# Mutating a minibinder against a MafI family immunity protein

The target is a MafI family immunity protein from Burkholderiales, or possibly one domain of it.

Target sequence: MEIQYVLLSVLKNIRDDLPFEKHELINELIEAGEFGVALEFLVEFIVEYNISISSKEWNLLIQCGDQMRIDVARLTPGPRGFHI

Starting binder sequence: MISKEEQKKKLKKLIEKLVDEETDDAEKIALAKAIKETVADLLEFAPSSSKTEFFHFIRLASRWISEGEESGSLSEQQIRILKKMAKMFLEAL

A model of the two together, with the target as the first chain:
Amino acid sequence: MEIQYVLLSVLKNIRDDLPFEKHELINELIEAGEFGVALEFLVEFIVEYNISISSKEWNLLIQCGDQMRIDVARLTPGPRGFHI
Amino acid sequence: MISKEEQKKKLKKLIEKLVDEETDDAEKIALAKAIKETVADLLEFAPSSSKTEFFHFIRLASRWISEGEESGSLSEQQIRILKKMAKMFLEAL
Repeated sequence: MEIQYVLLSVLKNIRDDLPFEKHELINELIEAGEFGVALEFLVEFIVEYNISISSKEWNLLIQCGDQMRIDVARLTPGPRGFHI
Repeated sequence: MISKEEQKKKLKKLIEKLVDEETDDAEKIALAKAIKETVADLLEFAPSSSKTEFFHFIRLASRWISEGEESGSLSEQQIRILKKMAKMFLEAL
């Protein structure tokens, strides 16, 4: 699984749910090869803006985290971490 | 008494100088360090919901500054990203 492809795909799918500046920040981080930081911001913004993503997309983000040793579940709030 | 507001004004000025075309490569690295340190000083005022994002900024900035000190410069892309993140932090305060 290509991490960059997954991040760009999820970012594209939620484009209308994020403020322009935050979408562009994540896109620029991905372009800079900062996939770990991009994943962390992406997950945190999904939670912050209460953005709905599919279980498939969520599992892909978790897999990206696992490859980079980032615990995506720990980036979500406690009781709300399982309701994306 | 208004040290938060003084730090915010300092951060805004540092960001403006970071993107000034007359600022040379070594000065850009020094400005990035000052921005990171100012953001760290302002962290206690950040909303709880945003503090983790500011730690990501500080960690990323620290790594890029270290790399820039070794290479002699920060890339234009790095400067743009640092500016965007610092502005986002400033607006959250």

All structures and mutation effects here are computed predictions, not measurements.

## 1. His56→Lys, Leu60→Asn and Arg80→Asn

Problem: What do His56→Lys, Leu60→Asn and Arg80→Asn together do to predicted binding?

Solution: Decline, and a large one. In the starting binder, His56 on helix 3 hydrogen-bonds to the target's Glu40 and Glu44 and rests against Glu40 and Phe41. Nearby Leu60 covers target Glu34 and Val37, while Arg80 on helix 4 forms a salt bridge with target Glu28. The mutant has no reliable modelled placement, and no single mutation can be blamed. The starting design remains the current lead.

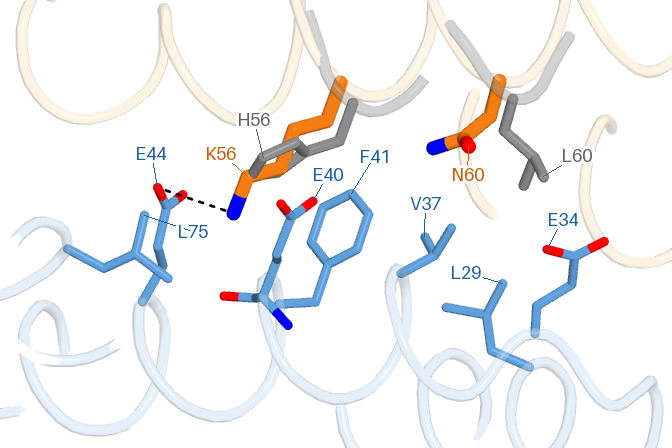
His56→Lys and Leu60→Asn near target Glu34, Val37, Glu40, Phe41 and Glu44, with old side chains gray, new ones orange and target residues blue. Here and below, any dashes link polar atoms that lie close in one sampled model; a bond that most other predictions lack is treated as absent in the text.

## 2. Arg59→Val, Arg80→Lys and Met88→Leu

Problem: With Arg59→Val, Arg80→Lys and Met88→Leu, would the binder be expected to hold the target more firmly?

Solution: No, less firmly. Valine at binder position 59, on helix 3, loses arginine's salt bridge to target Glu40, whereas Lys80 keeps the one to Glu28. On helix 4, Met88 reaches the target's Lys22, Leu25, Phe41 and Phe45, but the shorter, branched leucine misses the phenylalanines. Either loss could matter, and the current lead stays.

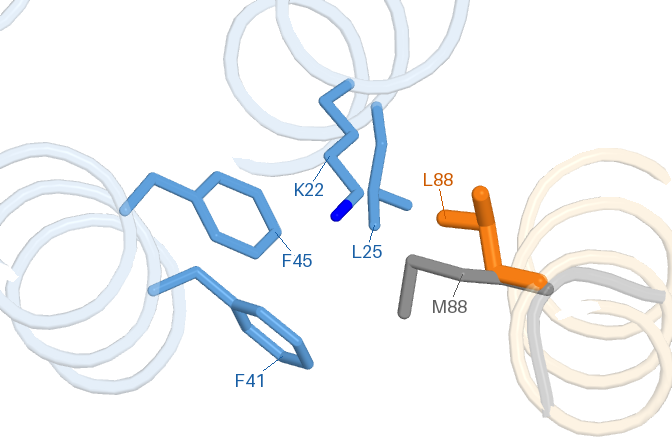
Met88→Leu with target Lys22, Leu25, Phe41 and Phe45.

## 3. Ser48→Pro

Problem: Does Ser48→Pro impair predicted binding?

Solution: No, it is left intact. Binder position 48 lies in a loop, where neither residue makes lasting contact with the target. The loop apparently tolerates proline's rigid backbone, but the mutation is not kept.

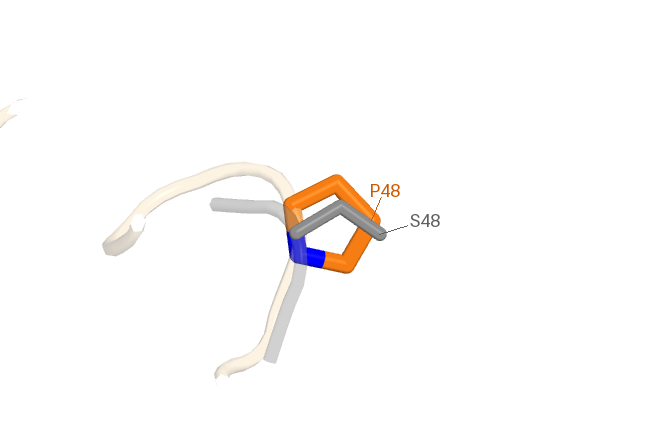
Ser48→Pro, with no target residue near enough to draw.

## 4. Glu53→Lys, Leu60→Tyr and Arg63→Tyr

Problem: Is the combined effect of Glu53→Lys, Leu60→Tyr and Arg63→Tyr on predicted affinity positive, negative or null?

Solution: Strongly negative, and the mutant is discarded. The binder's Glu53, on helix 3, lies against target Phe41 and Phe45, close to the like charges of Glu44 and Glu48. Lysine might suit those acids, but the mutant also replaces Leu60 with a bulky ring and removes Arg63, the salt-bridge partner of target Glu34. No dependable complex emerges, so the effects cannot be separated.

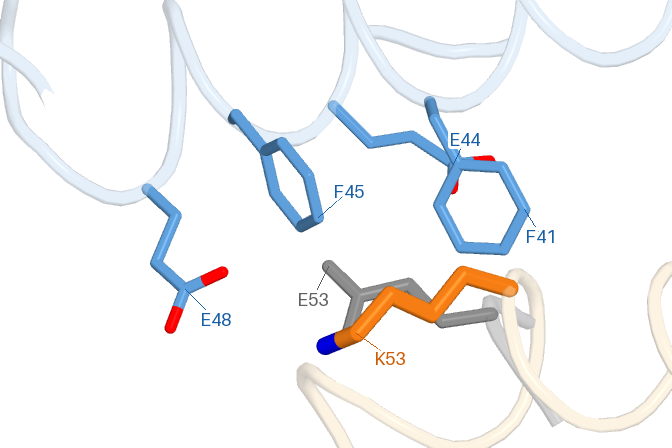
Glu53→Lys, overlaid on the earlier design's pose, with target Phe41, Glu44, Phe45 and Glu48.

## 5. Arg63→Lys

Problem: Is the Arg63→Lys mutant's predicted binding stronger or weaker?

Solution: Neither; it is about equal. Lysine on binder helix 3 preserves the salt bridge to Glu34, which sits in a target loop. Either long, positive side chain seems able to do this job. The current lead retains arginine.

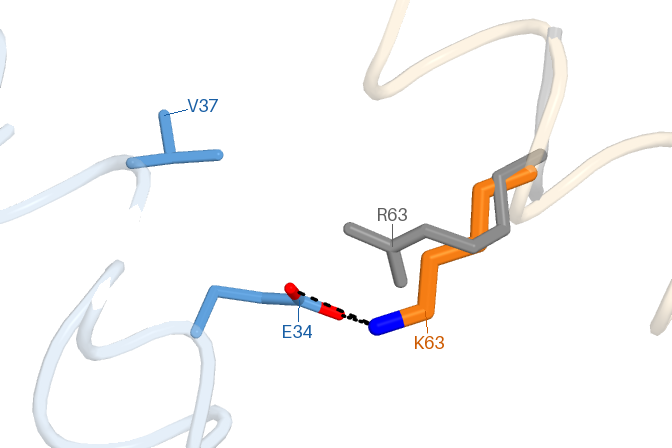
Arg63→Lys with target Glu34 and Val37.

## 6. Ile81→Glu

Problem: True or false: Ile81→Glu weakens predicted binding.

Solution: True, severely, and it is dropped. Ile81 on binder helix 4 nestles against the target's Glu28 and Leu29. With glutamate, the model cannot place the binder with any certainty. A plausible cause is the loss of hydrophobic packing, perhaps made worse by putting an acid beside Glu28.

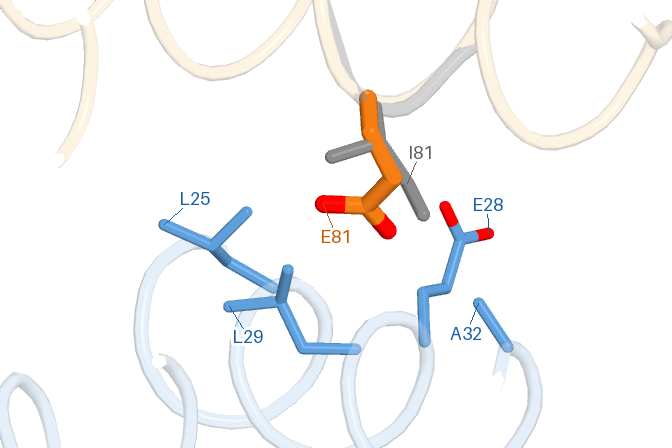
Ile81→Glu, superposed on the earlier design's pose, with target Leu25, Glu28, Leu29 and Ala32.

## 7. Ile81→Ala

Problem: What verdict describes the effect of Ile81→Ala on predicted binding?

Solution: Decline, again steep, with no trustworthy docking. Alanine is uncharged, so repulsion cannot be the whole explanation at this position. Its methyl group is probably too small to cover target Leu29 as isoleucine does. Ile81 stays.

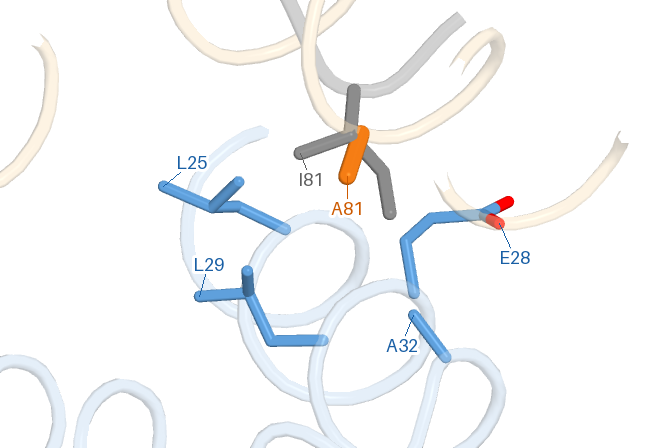
Ile81→Ala with target Leu25, Glu28, Leu29 and Ala32.

## 8. Arg59→Asn

Problem: Would Arg59→Asn give the binder a firmer predicted hold?

Solution: No, it holds about as firmly as before. The salt bridge to target Glu40 disappears, and asparagine forms nothing steady in its place. That bridge therefore seems dispensable, perhaps because water competes well for exposed charges. This also makes its loss a less likely explanation for mutant 2. The current lead is unchanged.

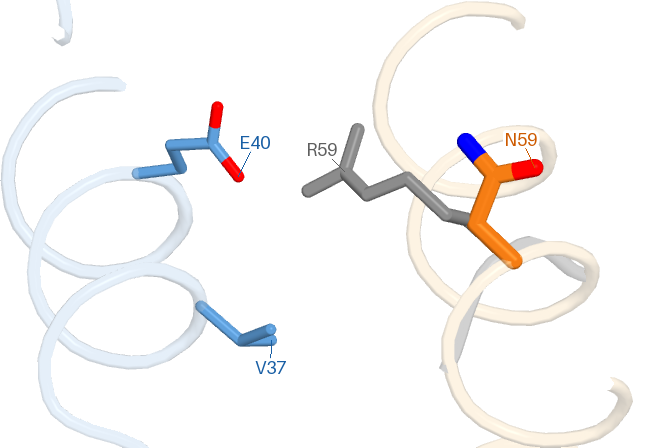
Arg59→Asn with target Val37 and Glu40.

## 9. Ile81→Lys

Problem: Is Ile81→Lys expected to impair binding?

Solution: Yes, greatly, and it is not adopted. Lysine could in principle pair with target Glu28, yet the binder's placement becomes uncertain. Acidic, small and basic replacements have now all fared badly, which suggests that position 81 needs hydrophobic bulk against target Leu29.

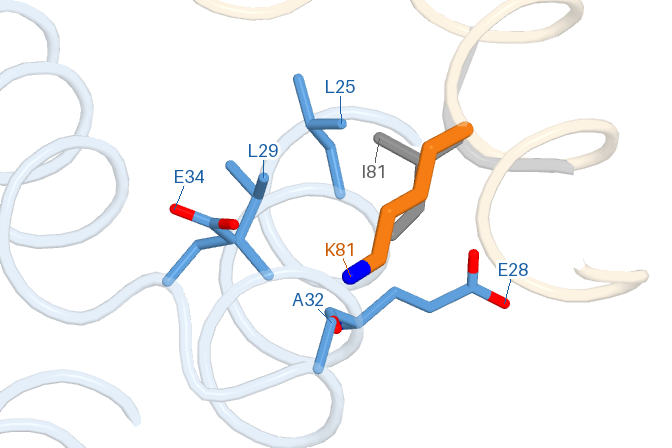
Ile81→Lys, laid over the earlier design's pose, with target Leu25, Glu28, Leu29, Ala32 and Glu34.

## 10. Glu53→Val, Arg59→Glu and Arg63→Tyr

Problem: Do Glu53→Val, Arg59→Glu and Arg63→Tyr have a positive, negative or null effect on computed affinity?

Solution: Negative. Val53 touches target Phe41 and Glu44 without glutamate's repulsion. However, Glu59 and Tyr63 make no lasting target contact, so the salt bridges to Glu40 and Glu34 are gone. Binder His56 also loses its hydrogen bond to Glu44. These losses may mask a benefit at position 53, but the mutant cannot establish that, and it is set aside.

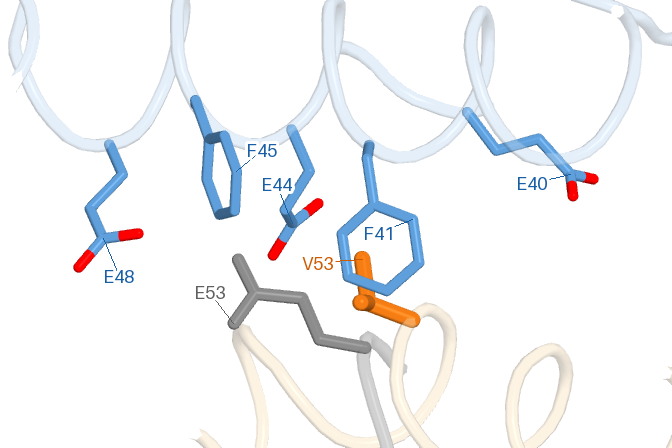
Glu53→Val with target Glu40, Phe41, Glu44, Phe45 and Glu48.

## 11. Met85→Glu

Problem: Stronger or weaker: which fits the predicted binding of Met85→Glu?

Solution: Much weaker. Met85 on binder helix 4 lies against the target's Leu25 and Phe41, and the mutant yields no convincing complex. Burying a carboxylate against these nonpolar side chains would strip away its water with no compensating partner, a likely reason for the drop. Methionine stays.

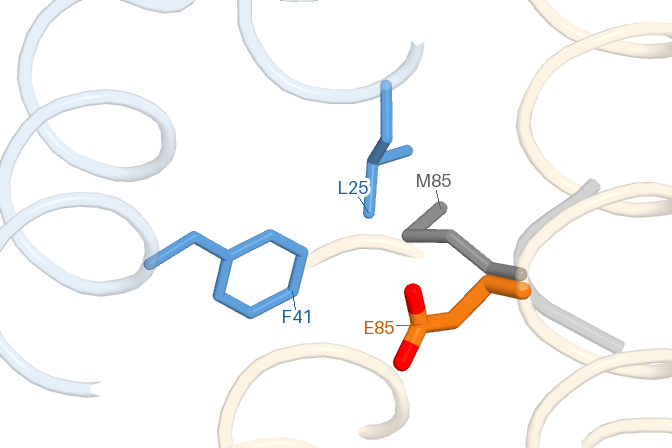
Met85→Glu with target Leu25 and Phe41.

## 12. Leu60→Gln

Problem: True or false: Leu60→Gln makes for a weaker binder in the prediction.

Solution: True, by a wide margin, and it is rejected. Glutamine is near leucine in size, but its polar amide is probably a poor cover for target Val37 and the carbon stem of Glu34. The model no longer settles on a binding arrangement. Mutants 1 and 4 also replaced Leu60, which may have contributed to their declines.

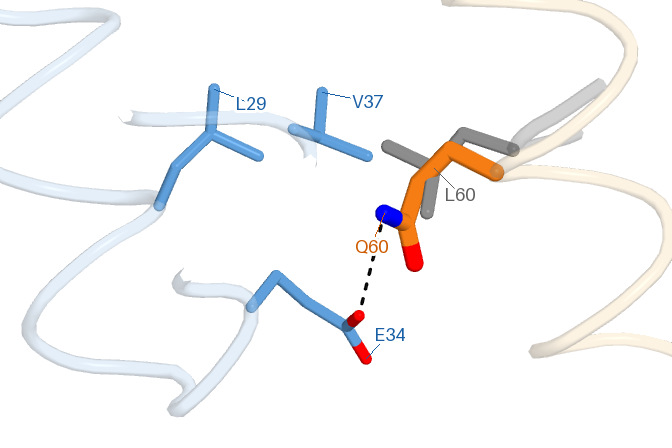
Leu60→Gln with target Leu29, Glu34 and Val37.

## 13. Arg63→His

Problem: What is the predicted binding consequence of Arg63→His?

Solution: Decline. Histidine, shorter and mostly uncharged at neutral pH, only grazes target Glu34. Binder Lys84 also loses its packing against target Glu28. Given that lysine is tolerated, position 63 seems to need reach and positive charge, which tyrosine in mutants 4 and 10 does not combine either. Arg63 remains.

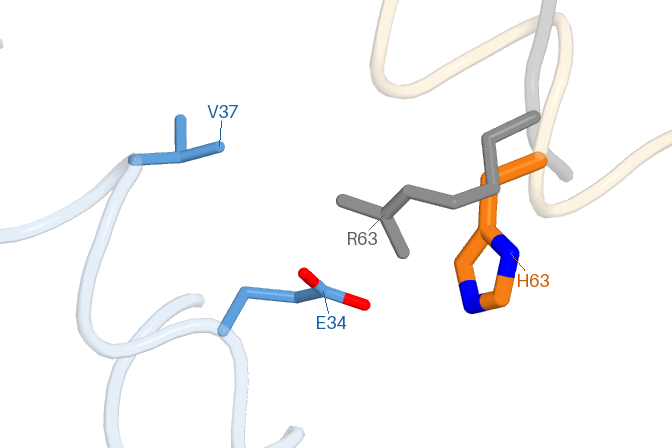
Arg63→His with target Glu34 and Val37.

## 14. His56→Tyr

Problem: With His56→Tyr, would the modelled binder hold on more firmly?

Solution: Yes, more firmly. Tyrosine keeps the packing against target Glu40 and Phe41 but gives up histidine's hydrogen bonds to Glu40 and Glu44. Its larger ring may cover this surface better, although the contacts alone do not explain the gain. This mutant becomes the current lead.

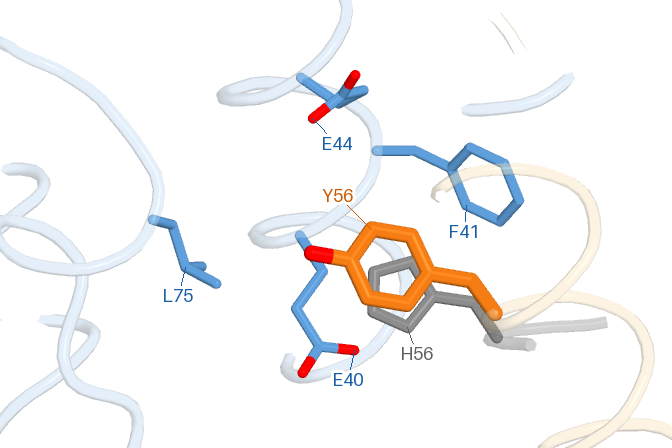
His56→Tyr with target Glu40, Phe41, Glu44 and Leu75.

## 15. Glu16→Ala, Thr52→Ser and Glu53→Leu

Problem: Do Glu16→Ala, Thr52→Ser and Glu53→Leu together impair predicted binding?

Solution: No, they improve it. Binder position 16, on helix 1, has no steady target contact before or after. On helix 3, Ser52 only brushes target Glu44, against which threonine packed. Leu53 keeps contact with Phe41 and Glu44, lets go of Phe45, and removes the negative charge near Glu44 and Glu48. Elsewhere, binder Lys84 gains a salt bridge to Glu28, and Met88 regains contact with Phe41 and Phe45, absent in the current lead.

Relief of repulsion at position 53 is an attractive explanation, but no mutant isolates it. All three mutations join Tyr56 in the new current lead.

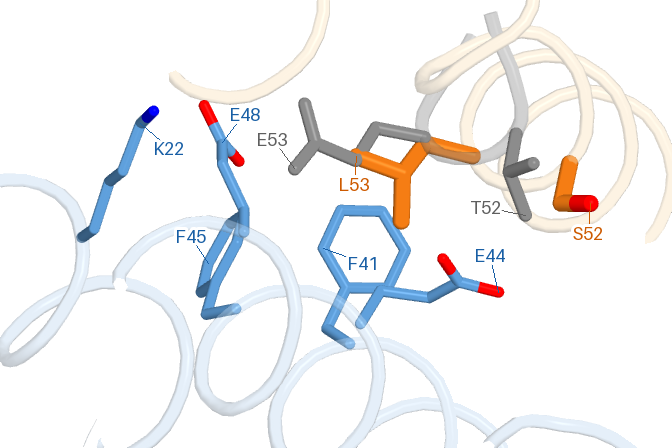
Glu53→Leu and Thr52→Ser with target Lys22, Phe41, Glu44, Phe45 and Glu48.

## 16. Lys87→Asn

Problem: Is the effect of Lys87→Asn on predicted affinity positive, negative or null?

Solution: Essentially null. Neither residue at this spot on binder helix 4 engages the target steadily. Binder Tyr56 picks up packing and a hydrogen bond with target Glu44, and Lys84 packs against Glu28, but these shifts bring no clear benefit. The mutation is not carried forward.

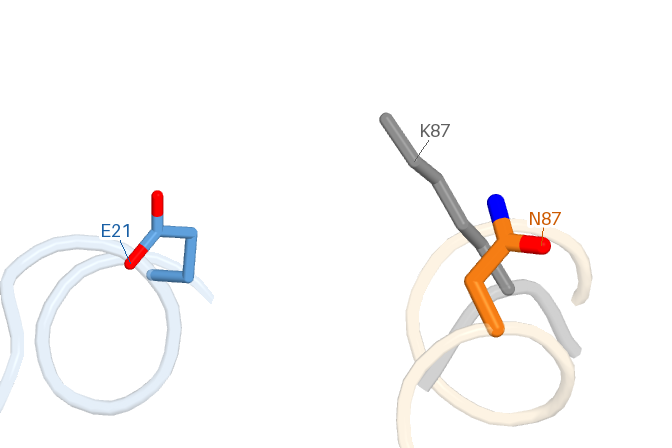
Lys87→Asn with target Glu21.

## 17. Arg80→Lys

Problem: Does Arg80→Lys make predicted binding stronger or weaker?

Solution: Neither, so the current lead stands. Lysine keeps the salt bridge to target Glu28 and also packs against it. Binder Lys84 adds packing there too, as does Tyr56 at Glu44. With this swap and the loss of Arg59 each tolerated alone, Met88→Leu becomes the likeliest cause of mutant 2's decline, though it is never tested singly.

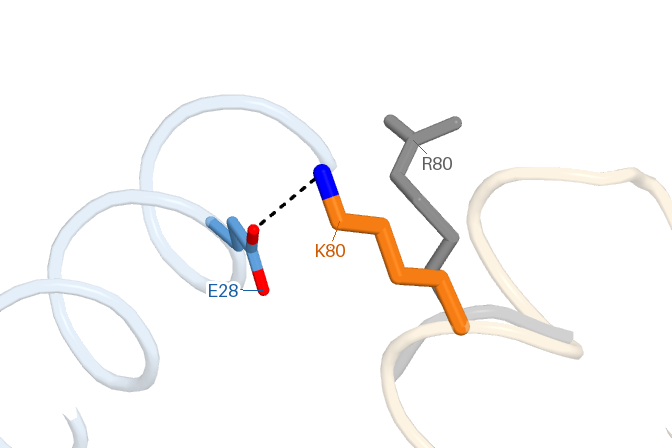
Arg80→Lys with target Glu28.

## What this target wants from a binder

The best design is mutant 15, carrying Glu16→Ala, Thr52→Ser, Glu53→Leu and His56→Tyr. Its complex is modelled with confidence, and its predicted binding is far better than the starting design's.

Final binder sequence: MISKEEQKKKLKKLIAKLVDEETDDAEKIALAKAIKETVADLLEFAPSSSKSLFFYFIRLASRWISEGEESGSLSEQQIRILKKMAKMFLEAL

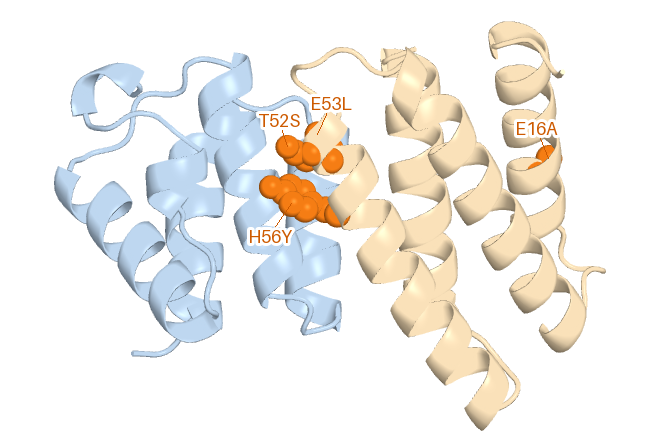
The final complex, with the target pale blue, the binder pale orange and side chains that differ from the start as orange spheres.

The predictions favor a binder whose helices 3 and 4 cover the target's hydrophobic patch of Leu25, Leu29, Val37, Phe41 and Phe45. Sizeable nonpolar side chains carry this interface: Leu60, Ile81 and Met85, with Met88 probably useful for its reach. Tyrosine is preferred to histidine at position 56, beside target Phe41. Leucine at 53 appears to suit a site both aromatic and acidic, though its own contribution is uncertain.

At the acidic rim, the predictions favor arginine or lysine at 63, facing target Glu34, and accept either at 80, facing Glu28. Binder Lys84 also pairs with Glu28, Trp64 hydrogen-bonds to Glu34, and Gln77 touches Ala32, but none of these is tested by mutation. Positions 48, 59 and 87 tolerate the single changes tried.

The predictions argue against a polar residue at 60, charge at 81 or 85, a small side chain at 81, and a short, neutral one at 63. Even on this glutamate-rich target, they favor preserving the hydrophobic core over adding a positive charge within it.